# Nanobody design against a Thalassospira TnsA domain protein

The target was the TnsA endonuclease N-terminal domain-containing protein from Thalassospira.

Target sequence: MKPVRQVVSRSKGRVHGLYYSRKAKRLLPWESQLERDALIILDLIPEVDDIAVQPFKLTYQFDGRDRVYFPDILITGGFGQKVIEVKPKRDLGKPENLKRFPVIETVLAEKGYQFEIWTEDDIRREPRRSNVKSLSPHRLSASPKFCANRFRGYLRSSGNCLIRDLVEIIGDEATLEDALTLVATGQLKLNLDEKIGMMSTVELVDEGAGK

Starting nanobody (VHH), numbered sequentially along the chain: QVQLVESGGGLVQAGGSLRLSCAASGLIFRIYSMAWFRRAPGKEREFVAAISRTGGSTYYADSVKGRFTISRDHAKNTVSLQMNSLRPEDTAVYYCAAGRNFFGGSYSSESSYDYWGQGTRVTVSA

Modelled complex:
Amino acid sequence: MKPVRQVVSRSKGRVHGLYYSRKAKRLLPWESQLERDALIILDLIPEVDDIAVQPFKLTYQFDGRDRVYFPDILITGGFGQKVIEVKPKRDLGKPENLKRFPVIETVLAEKGYQFEIWTEDDIRREPRRSNVKSLSPHRLSASPKFCANRFRGYLRSSGNCLIRDLVEIIGDEATLEDALTLVATGQLKLNLDEKIGMMSTVELVDEGAGK
Amino acid sequence: QVQLVESGGGLVQAGGSLRLSCAASGLIFRIYSMAWFRRAPGKEREFVAAISRTGGSTYYADSVKGRFTISRDHAKNTVSLQMNSLRPEDTAVYYCAAGRNFFGGSYSSESSYDYWGQGTRVTVSA
Repeated sequence: MKPVRQVVSRSKGRVHGLYYSRKAKRLLPWESQLERDALIILDLIPEVDDIAVQPFKLTYQFDGRDRVYFPDILITGGFGQKVIEVKPKRDLGKPENLKRFPVIETVLAEKGYQFEIWTEDDIRREPRRSNVKSLSPHRLSASPKFCANRFRGYLRSSGNCLIRDLVEIIGDEATLEDALTLVATGQLKLNLDEKIGMMSTVELVDEGAGK
Repeated sequence: QVQLVESGGGLVQAGGSLRLSCAASGLIFRIYSMAWFRRAPGKEREFVAAISRTGGSTYYADSVKGRFTISRDHAKNTVSLQMNSLRPEDTAVYYCAAGRNFFGGSYSSESSYDYWGQGTRVTVSA
């Protein structure tokens, strides 16, 4: 039986770069800028526990022939397992893709995988694209300079707060950038679909209460 | 050109049922989440129900939860709203909408939806 194709051993002509994922704790190859942008978003989504690229081969029947599909991205989390196909809208509209992806989805569902197709309308929608650009540089930052979990106690009792109030609770000349670091490193969450600023609401990411 | 066409509206007595349908064309249906909103006379348009791209998740306004059921049919490119136990306050023009809601997305927010139908009127008499 043929082994699953390794993500880092793709031919040079197909891989355009590598992205270090905080969640996966490894370099993830990407073949298009749209794929890279999707990986960056997924690394910032609290519900996503792990990310893999081209994790397996799927054989499916199409037009009476055996065909092979290599999923672009696999994510896992509390939702289970989800395959994400990254496809420019123009390419998705081609007849072959319109016909084959419903078949692929059915076969994936039989194997226990959810399936979504992401286009630039998902990946590059504002204000999320700008928010991701603000957060992504902080995802690998060391722990913020302030000590202990001062903000954690407050957020457990209040549920949420504005970033404006968070930086005041932290003290020690904390700024918006410190809040961005807490979000980007997975300690806090906020609504990525609203412009991030001092009036943004943040919550703790639930790590299972000490689990 | 994208078109969303609602049907199934009409006059019904309180306690009755109606089934609304929305036919979608000019888009790749399976990659859109779908929703129903409504506008009662003199009021702002409000969220009623939404269904995820795959149909795996559904969302309802508190006022309709337990009475309304949203569903979608990828083969027919339609989304439906089954409305049971109708009340006079359900009287409104009902709009179908299509959007690209994301992880933890705001399914109840009008800004999440890119395309809208013209609406179908539902009147619930006392």

All structures and binding outcomes here were computational predictions, and none was measured.

## CDR3 and CDR2 around target Asp122

Trial 1 changed binder arginine 100 to threonine in CDR3, where the arginine formed a salt bridge with target Asp122. As long as this mutation was included, the binder was predicted to fall far short of the parent sequence. No reliable bound structure emerged. A short, neutral threonine probably could not replace arginine's reach toward this acidic part of the target.

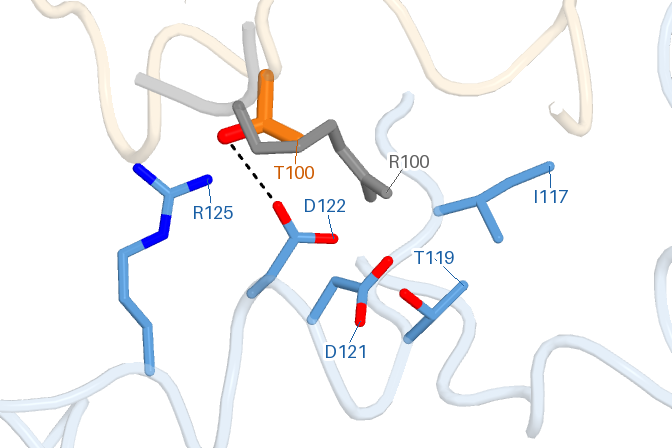
Binder arginine 100 to threonine, with the old side chain in gray, the new one in orange and target residues, including Asp121, Asp122 and Arg125, in blue. The close-ups each come from a single predicted structure, whose polar contacts are dashed; some don't hold up in repeat predictions, and the text doesn't count them.

Trial 2 changed phenylalanine 102 to glutamine in CDR3. The ring had rested against target Ile41, Trp118, Asp122 and Arg128. The variant showed reduced predicted binding compared with the parent sequence. Gln102 only grazed target Arg125, and binder Asp114 lost its salt bridge to that residue, although binder Ser57 gained contact with target Glu105. A flexible amide seemed a poor substitute for a broad aromatic face.

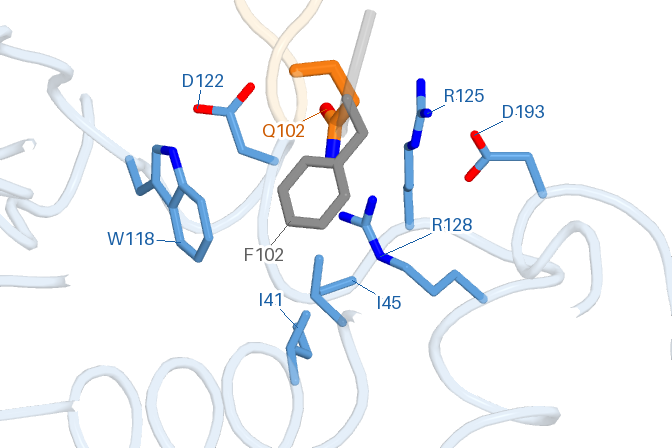
Binder phenylalanine 102 to glutamine, with target Ile41, Trp118, Asp122, Arg125 and Arg128.

Trial 3 changed arginine 53 to asparagine in CDR2. The arginine hydrogen-bonded to the backbone of target Ile117 and formed a salt bridge with target Asp122. In terms of predicted binding, this was a large step backward from the parent sequence. The variant could not be placed with confidence, perhaps because asparagine was too short to reach the target backbone.

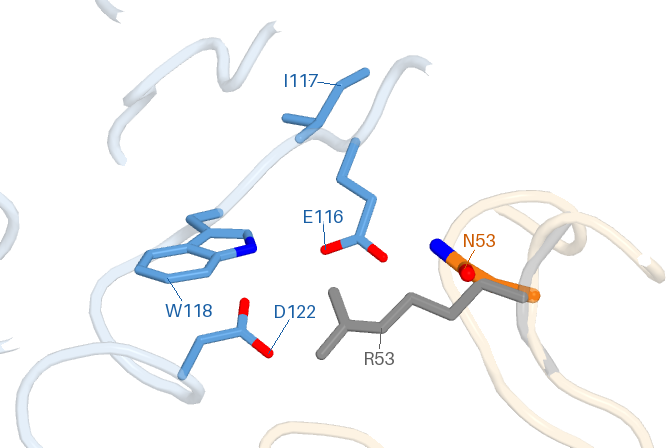
Binder arginine 53 to asparagine, overlaid on the parent's pose beside target Ile117, Trp118 and Asp122.

Trial 4 changed the same binder residue, arginine 53, to histidine. Computed affinity declined steeply from that of the parent sequence, and the binding geometry was uncertain. Histidine can donate a hydrogen bond, but its compact ring may have been unable to deliver one to target Ile117.

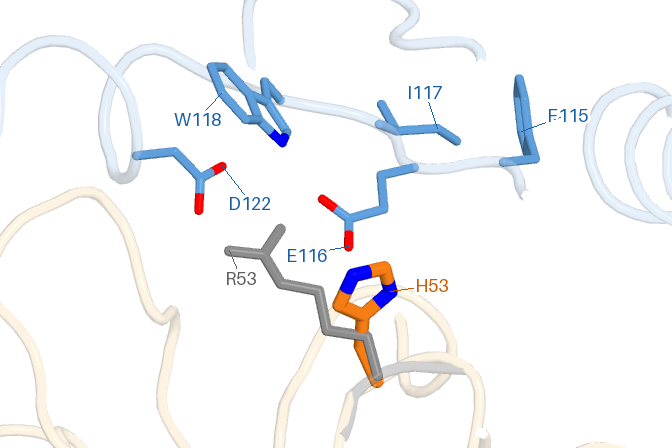
Binder arginine 53 to histidine, overlaid on the parent's pose near target Phe115 through Trp118 and Asp122.

## The target's Ile117–Trp118 strand and nearby nonpolar residues

Trial 5 changed isoleucine 31 to tyrosine in CDR1, where the isoleucine lay against target Leu92 and Ile117. With this mutation in place, the binder was expected to underperform the parent sequence. There was no dependable structure to explain why, though the larger ring may have fitted poorly.

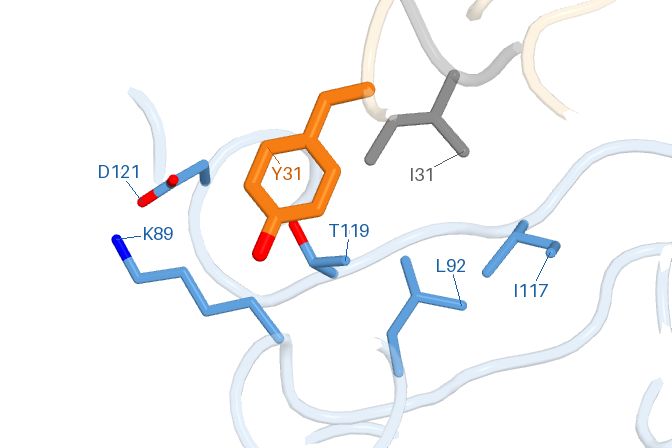
Binder isoleucine 31 to tyrosine, with target Lys89, Leu92, Ile117 and Asp121.

Trial 6 changed binder arginine 53 to glycine, removing the side chain that reached target Ile117 and Asp122. The variant showed much weaker predicted binding than the parent sequence and had no well-defined placement. The missing side-chain bonds were a likely cause, possibly along with a more flexible loop.

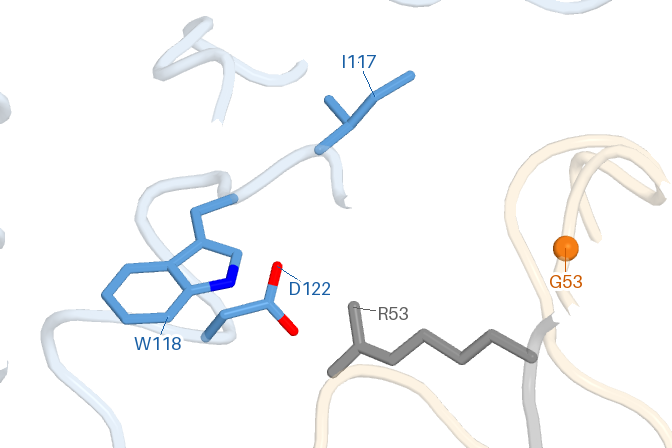
Binder arginine 53 to glycine, with target Ile117, Trp118 and Asp122.

Trial 7 changed binder phenylalanine 102 to glycine, at the site facing target Ile41, Trp118, Asp122 and Arg128. For predicted binding, this was a major setback from the parent sequence, and no trustworthy complex resulted. Together with the glutamine result, it suggested that this site needed a large nonpolar side chain.

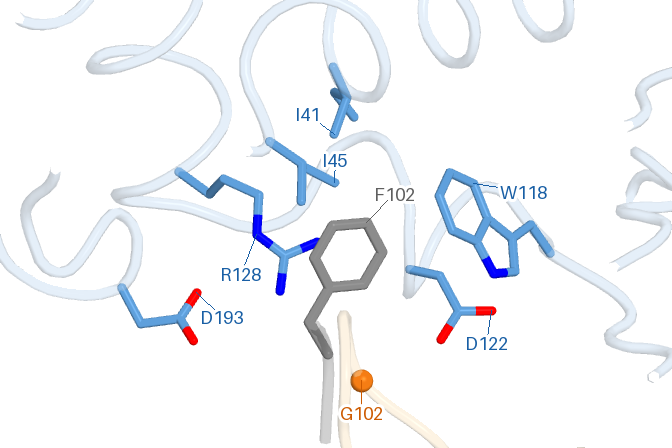
Binder phenylalanine 102 to glycine, with target Ile41, Trp118, Asp122 and Arg128.

Trial 8 changed phenylalanine 103 to histidine in CDR3. The phenylalanine sat among target Ile45, Ile75, Phe79, Lys82 and Trp118. Estimated affinity dropped far below that of the parent sequence, and the new contacts could not be established. Histidine kept a ring, but one probably too small and polar for this largely hydrophobic patch.

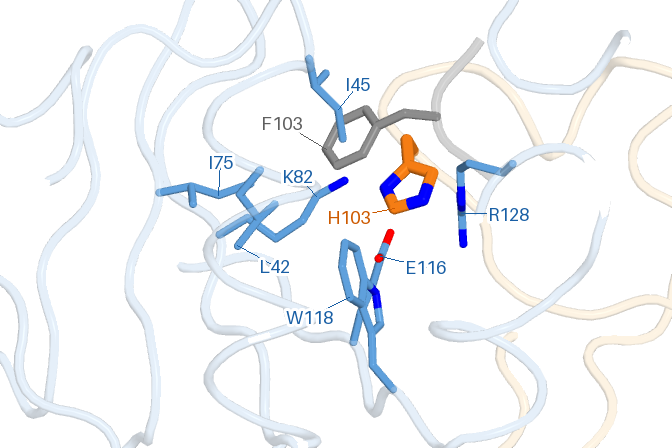
Binder phenylalanine 103 to histidine, with target Ile45, Ile75, Lys82 and Trp118.

Trial 9 changed binder arginine 53 to threonine, again opposite target Ile117 and Asp122. As long as it carried this mutation, the binder was predicted to trail the parent sequence by a wide margin. Its position on the target was unresolved. Like asparagine, histidine and glycine, threonine plausibly lacked the reach. The starting nanobody remained the parent sequence.

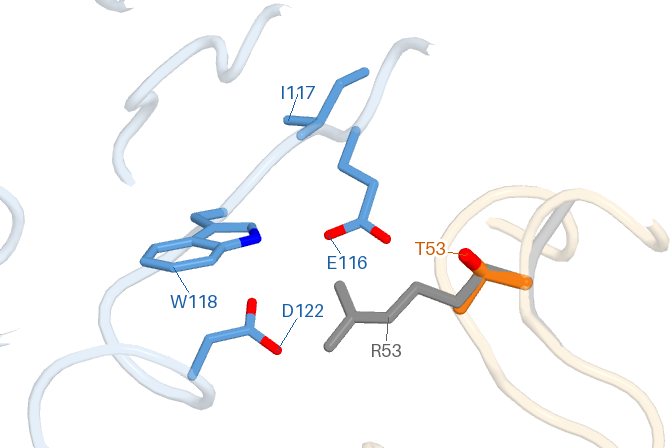
Binder arginine 53 to threonine, overlaid on the parent's pose beside target Ile117, Trp118 and Asp122.

## CDR1 near target Leu92 and Leu98

Trial 10 changed isoleucine 28 to threonine in CDR1, where the isoleucine touched target Leu92 and Leu98. The variant showed greatly improved predicted binding and became the parent sequence.

Thr28 itself only brushed target Lys89, but contacts changed across the interface. Binder Gly56 gained a backbone hydrogen bond to target Thr106, framework His74 met target Leu98, and binder Arg100 hydrogen-bonded to the backbone of target Asp121. Binder Phe102 lost contact with target Ile41, and binder Asp114 lost its salt bridge with target Arg125. The smaller, more polar residue probably helped by letting the nanobody settle differently, more than through any contact of its own.

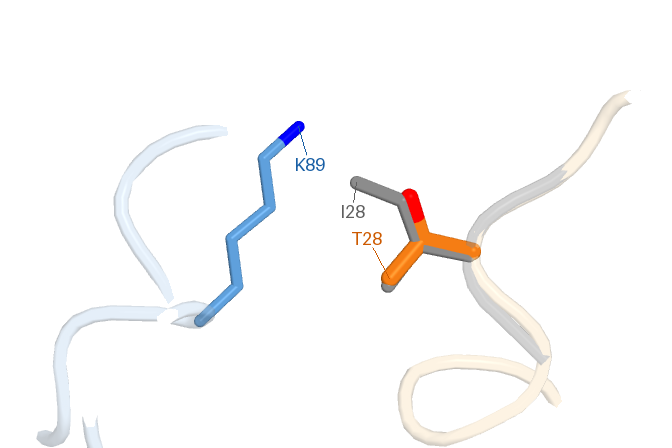
Binder isoleucine 28 to threonine beside target Lys89, with the earlier binder overlaid on the new pose.

Trial 11 changed arginine 30 to tyrosine in CDR1. This arginine had originally touched target Pro102, but now hydrogen-bonded to the backbone of target Lys89 and lay against Leu92, Gly93 and Leu98. In terms of modelled binding, the mutation was an improvement over the parent sequence, and it was carried forward with Thr28.

Tyr30 kept those interactions and added packing against target Lys89, as did binder Thr28 and Ile31. The ring may have fitted this helical surface more closely, and removing a positive charge beside a lysine may also have helped.

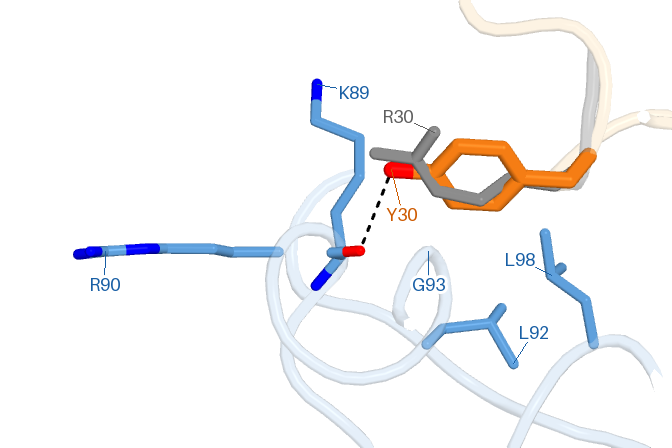
Binder arginine 30 to tyrosine, with target Lys89, Arg90, Leu92, Gly93 and Leu98.

## CDR2 and CDR1 along the target's helices and strand

Trial 12 changed glycine 56 to tyrosine in CDR2, where the glycine backbone hydrogen-bonded to target Thr106. Predicted affinity fell sharply from that of the parent sequence. Tyr56 touched target Ala109 instead. Binder Ser52 lost its hydrogen bond to target Glu105, and binder Thr28 and Tyr30 lost their packing against target Lys89. The added bulk apparently shifted the binder enough to disturb CDR1 as well.

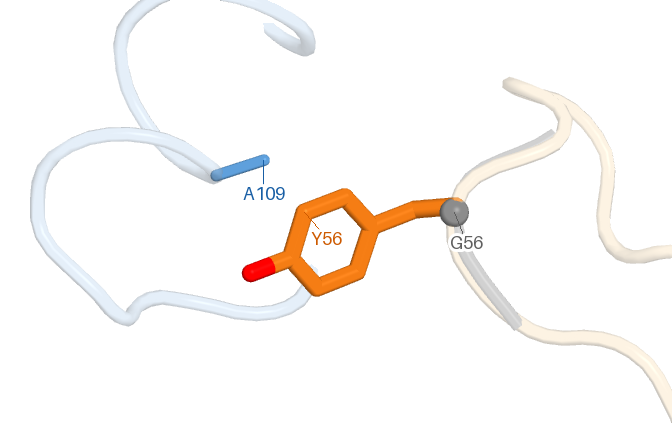
Binder glycine 56 to tyrosine beside target Ala109, with the earlier binder overlaid on the new pose.

Trial 13 repeated binder isoleucine 31 to tyrosine, now that the isoleucine touched target Lys89 and Asp121. With this mutation included, the binder was expected to bind less well than the parent sequence.

Tyr31 retained only the Lys89 contact. Binder Thr28 and Tyr30 stopped packing against that lysine, and Tyr30 lost its hydrogen bond to it. New interactions of binder Gly56 and Ser57 with target Glu105, and a salt bridge from binder Arg100 to target Asp121, did not compensate. Tyrosine fared worse here in both backgrounds, possibly because it crowded CDR1.

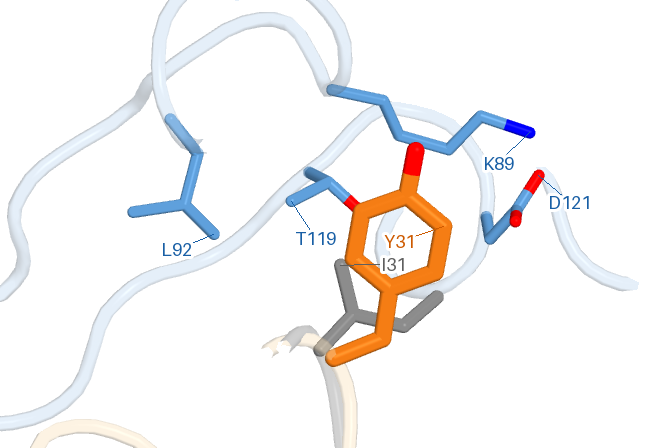
Binder isoleucine 31 to tyrosine, with target Lys89, Leu92, Thr119 and Asp121.

Trial 14 changed binder arginine 53 to lysine. The arginine still bonded to the backbone of target Ile117 and paired with Asp122. The variant showed essentially unchanged predicted binding, and the parent sequence was retained. Lys53 reproduced the hydrogen bond and the salt bridge, presumably because it too was long, flexible and positively charged.

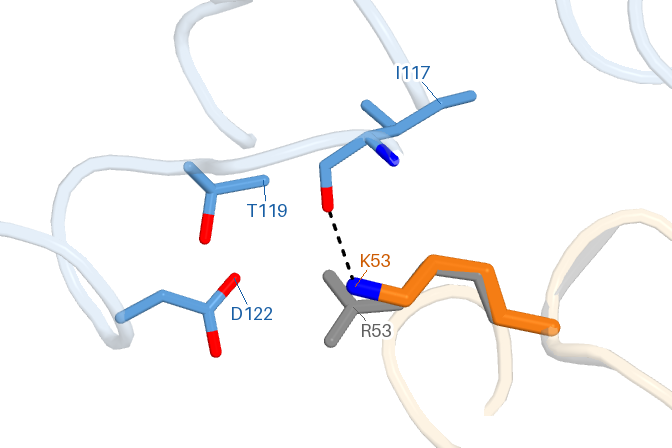
Binder arginine 53 to lysine, with target Ile117, Thr119 and Asp122.

Trial 15 changed threonine 54 to serine in CDR2. The threonine touched target Phe101, Pro102 and Ile117 and hydrogen-bonded to Glu105. For computed binding, this was neither a clear gain nor a clear loss relative to the parent sequence, which kept Thr54.

Ser54 preserved all but the Ile117 contact. Binder Gly56 gained a backbone hydrogen bond to target Glu105, and binder Arg100 gained a salt bridge with target Asp121. The hydroxyl shared by serine and threonine seemed to matter more than threonine's methyl group.

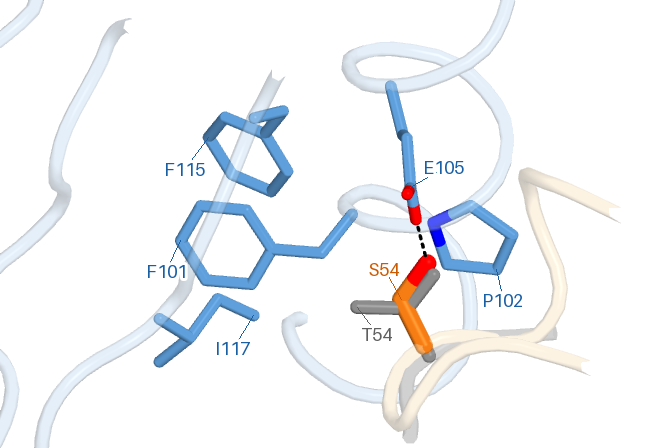
Binder threonine 54 to serine, with target Phe101, Pro102, Glu105 and Ile117.

Trial 16 changed binder arginine 53 to glutamine, placing a neutral side chain opposite target Ile117 and Asp122. Predicted affinity hardly departed from that of the parent sequence, and the mutation was not adopted. Gln53 kept the hydrogen bond to the Ile117 backbone and also rested against that residue, while binder Arg100 took up a salt bridge with target Asp122.

A charge at position 53 thus appeared dispensable in this background, and a long hydrogen-bond donor might have been enough. However, the shorter replacements were tested only before the CDR1 mutations, so the effects of length and background could not be separated.

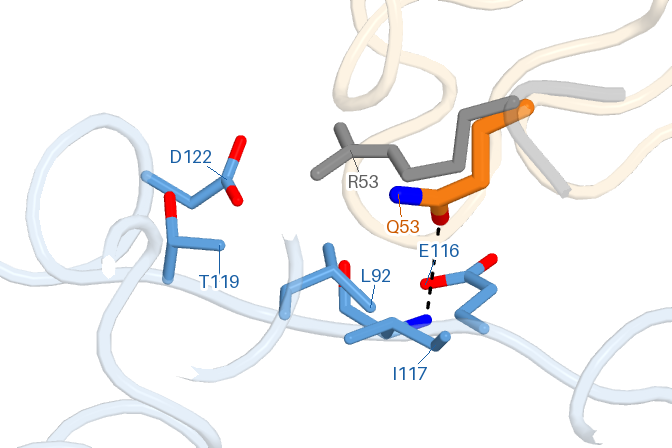
Binder arginine 53 to glutamine, with target Glu116, Ile117, Thr119 and Asp122.

Trial 17 changed serine 57 to lysine in CDR2, where the serine hydrogen-bonded to target Glu105. With lysine present, the binder was predicted to track the parent sequence closely, and Ser57 stayed. Lys57 lay against Glu105 without forming a salt bridge. Packing may have made up for the lost hydrogen bond, but the opposite charges brought no evident advantage.

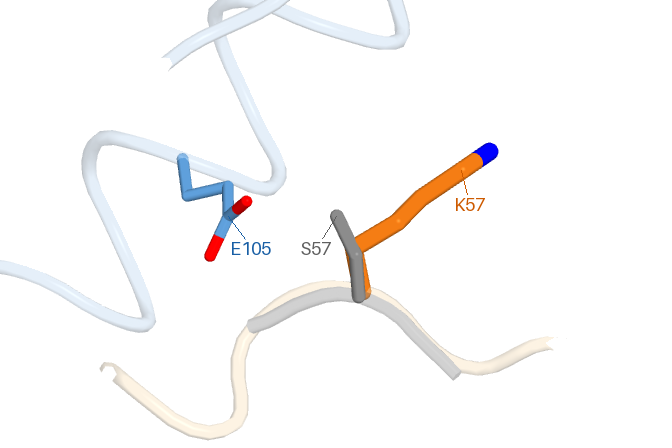
Binder serine 57 to lysine, with target Glu105.

Trial 18 changed binder glycine 56 to histidine, at the backbone hydrogen bond to target Thr106. The variant showed greatly reduced predicted binding compared with the parent sequence. His56 touched target Glu105 and Thr106 and hydrogen-bonded to the latter. However, binder Ser52 lost its bond to Glu105, and binder Thr54 lost contact with target Phe101 and Pro102. As with tyrosine, a bulky side chain probably kept CDR2 from lying close to the helix.

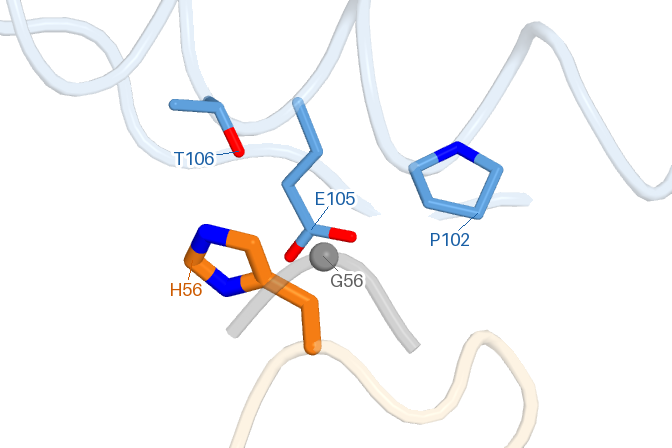
Binder glycine 56 to histidine, with target Pro102, Glu105 and Thr106.

## The whole interface

The best design combined isoleucine 28 to threonine with arginine 30 to tyrosine. It was predicted to bind far better than the starting nanobody, and its interface was modelled with confidence.

Final sequence: QVQLVESGGGLVQAGGSLRLSCAASGLTFYIYSMAWFRRAPGKEREFVAAISRTGGSTYYADSVKGRFTISRDHAKNTVSLQMNSLRPEDTAVYYCAAGRNFFGGSYSSESSYDYWGQGTRVTVSA

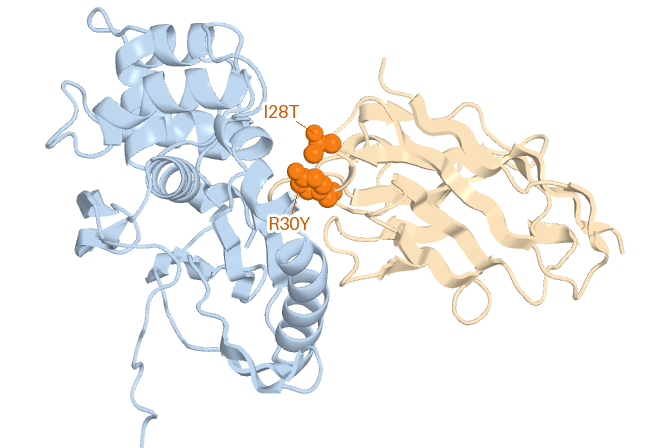
The final complex, with the target in pale blue, the binder in pale orange and the changed side chains, Thr28 and Tyr30, as orange spheres.

In CDR3, the predictions favored large hydrophobic rings around target Trp118. Binder Phe102 also met target Asp122 and Arg128, while binder Phe103 covered the patch containing target Ile45, Val48, Ile75 and Phe79. Arginine was strongly preferred to threonine at binder position 100, near the target's acidic Asp121 and Asp122, even though it ended up close to the like-charged target Arg125.

In CDR2, they favored a long hydrogen-bond donor at position 53 to reach the backbone of target Ile117, with arginine, lysine and glutamine about equal once Thr28 and Tyr30 were present. Glycine was preferred at position 56, against the target helix. Position 54 accepted threonine or serine, and position 57 serine or lysine. In CDR1, the favored combination was a small polar threonine at 28, an aromatic tyrosine at 30 and an aliphatic isoleucine at 31, all gathered around target Lys89.

The predictions argued against smaller or more polar replacements for the CDR3 phenylalanines, against bulky rings at binder positions 31 and 56, and, at least in the starting background, against short side chains at positions 53 and 100.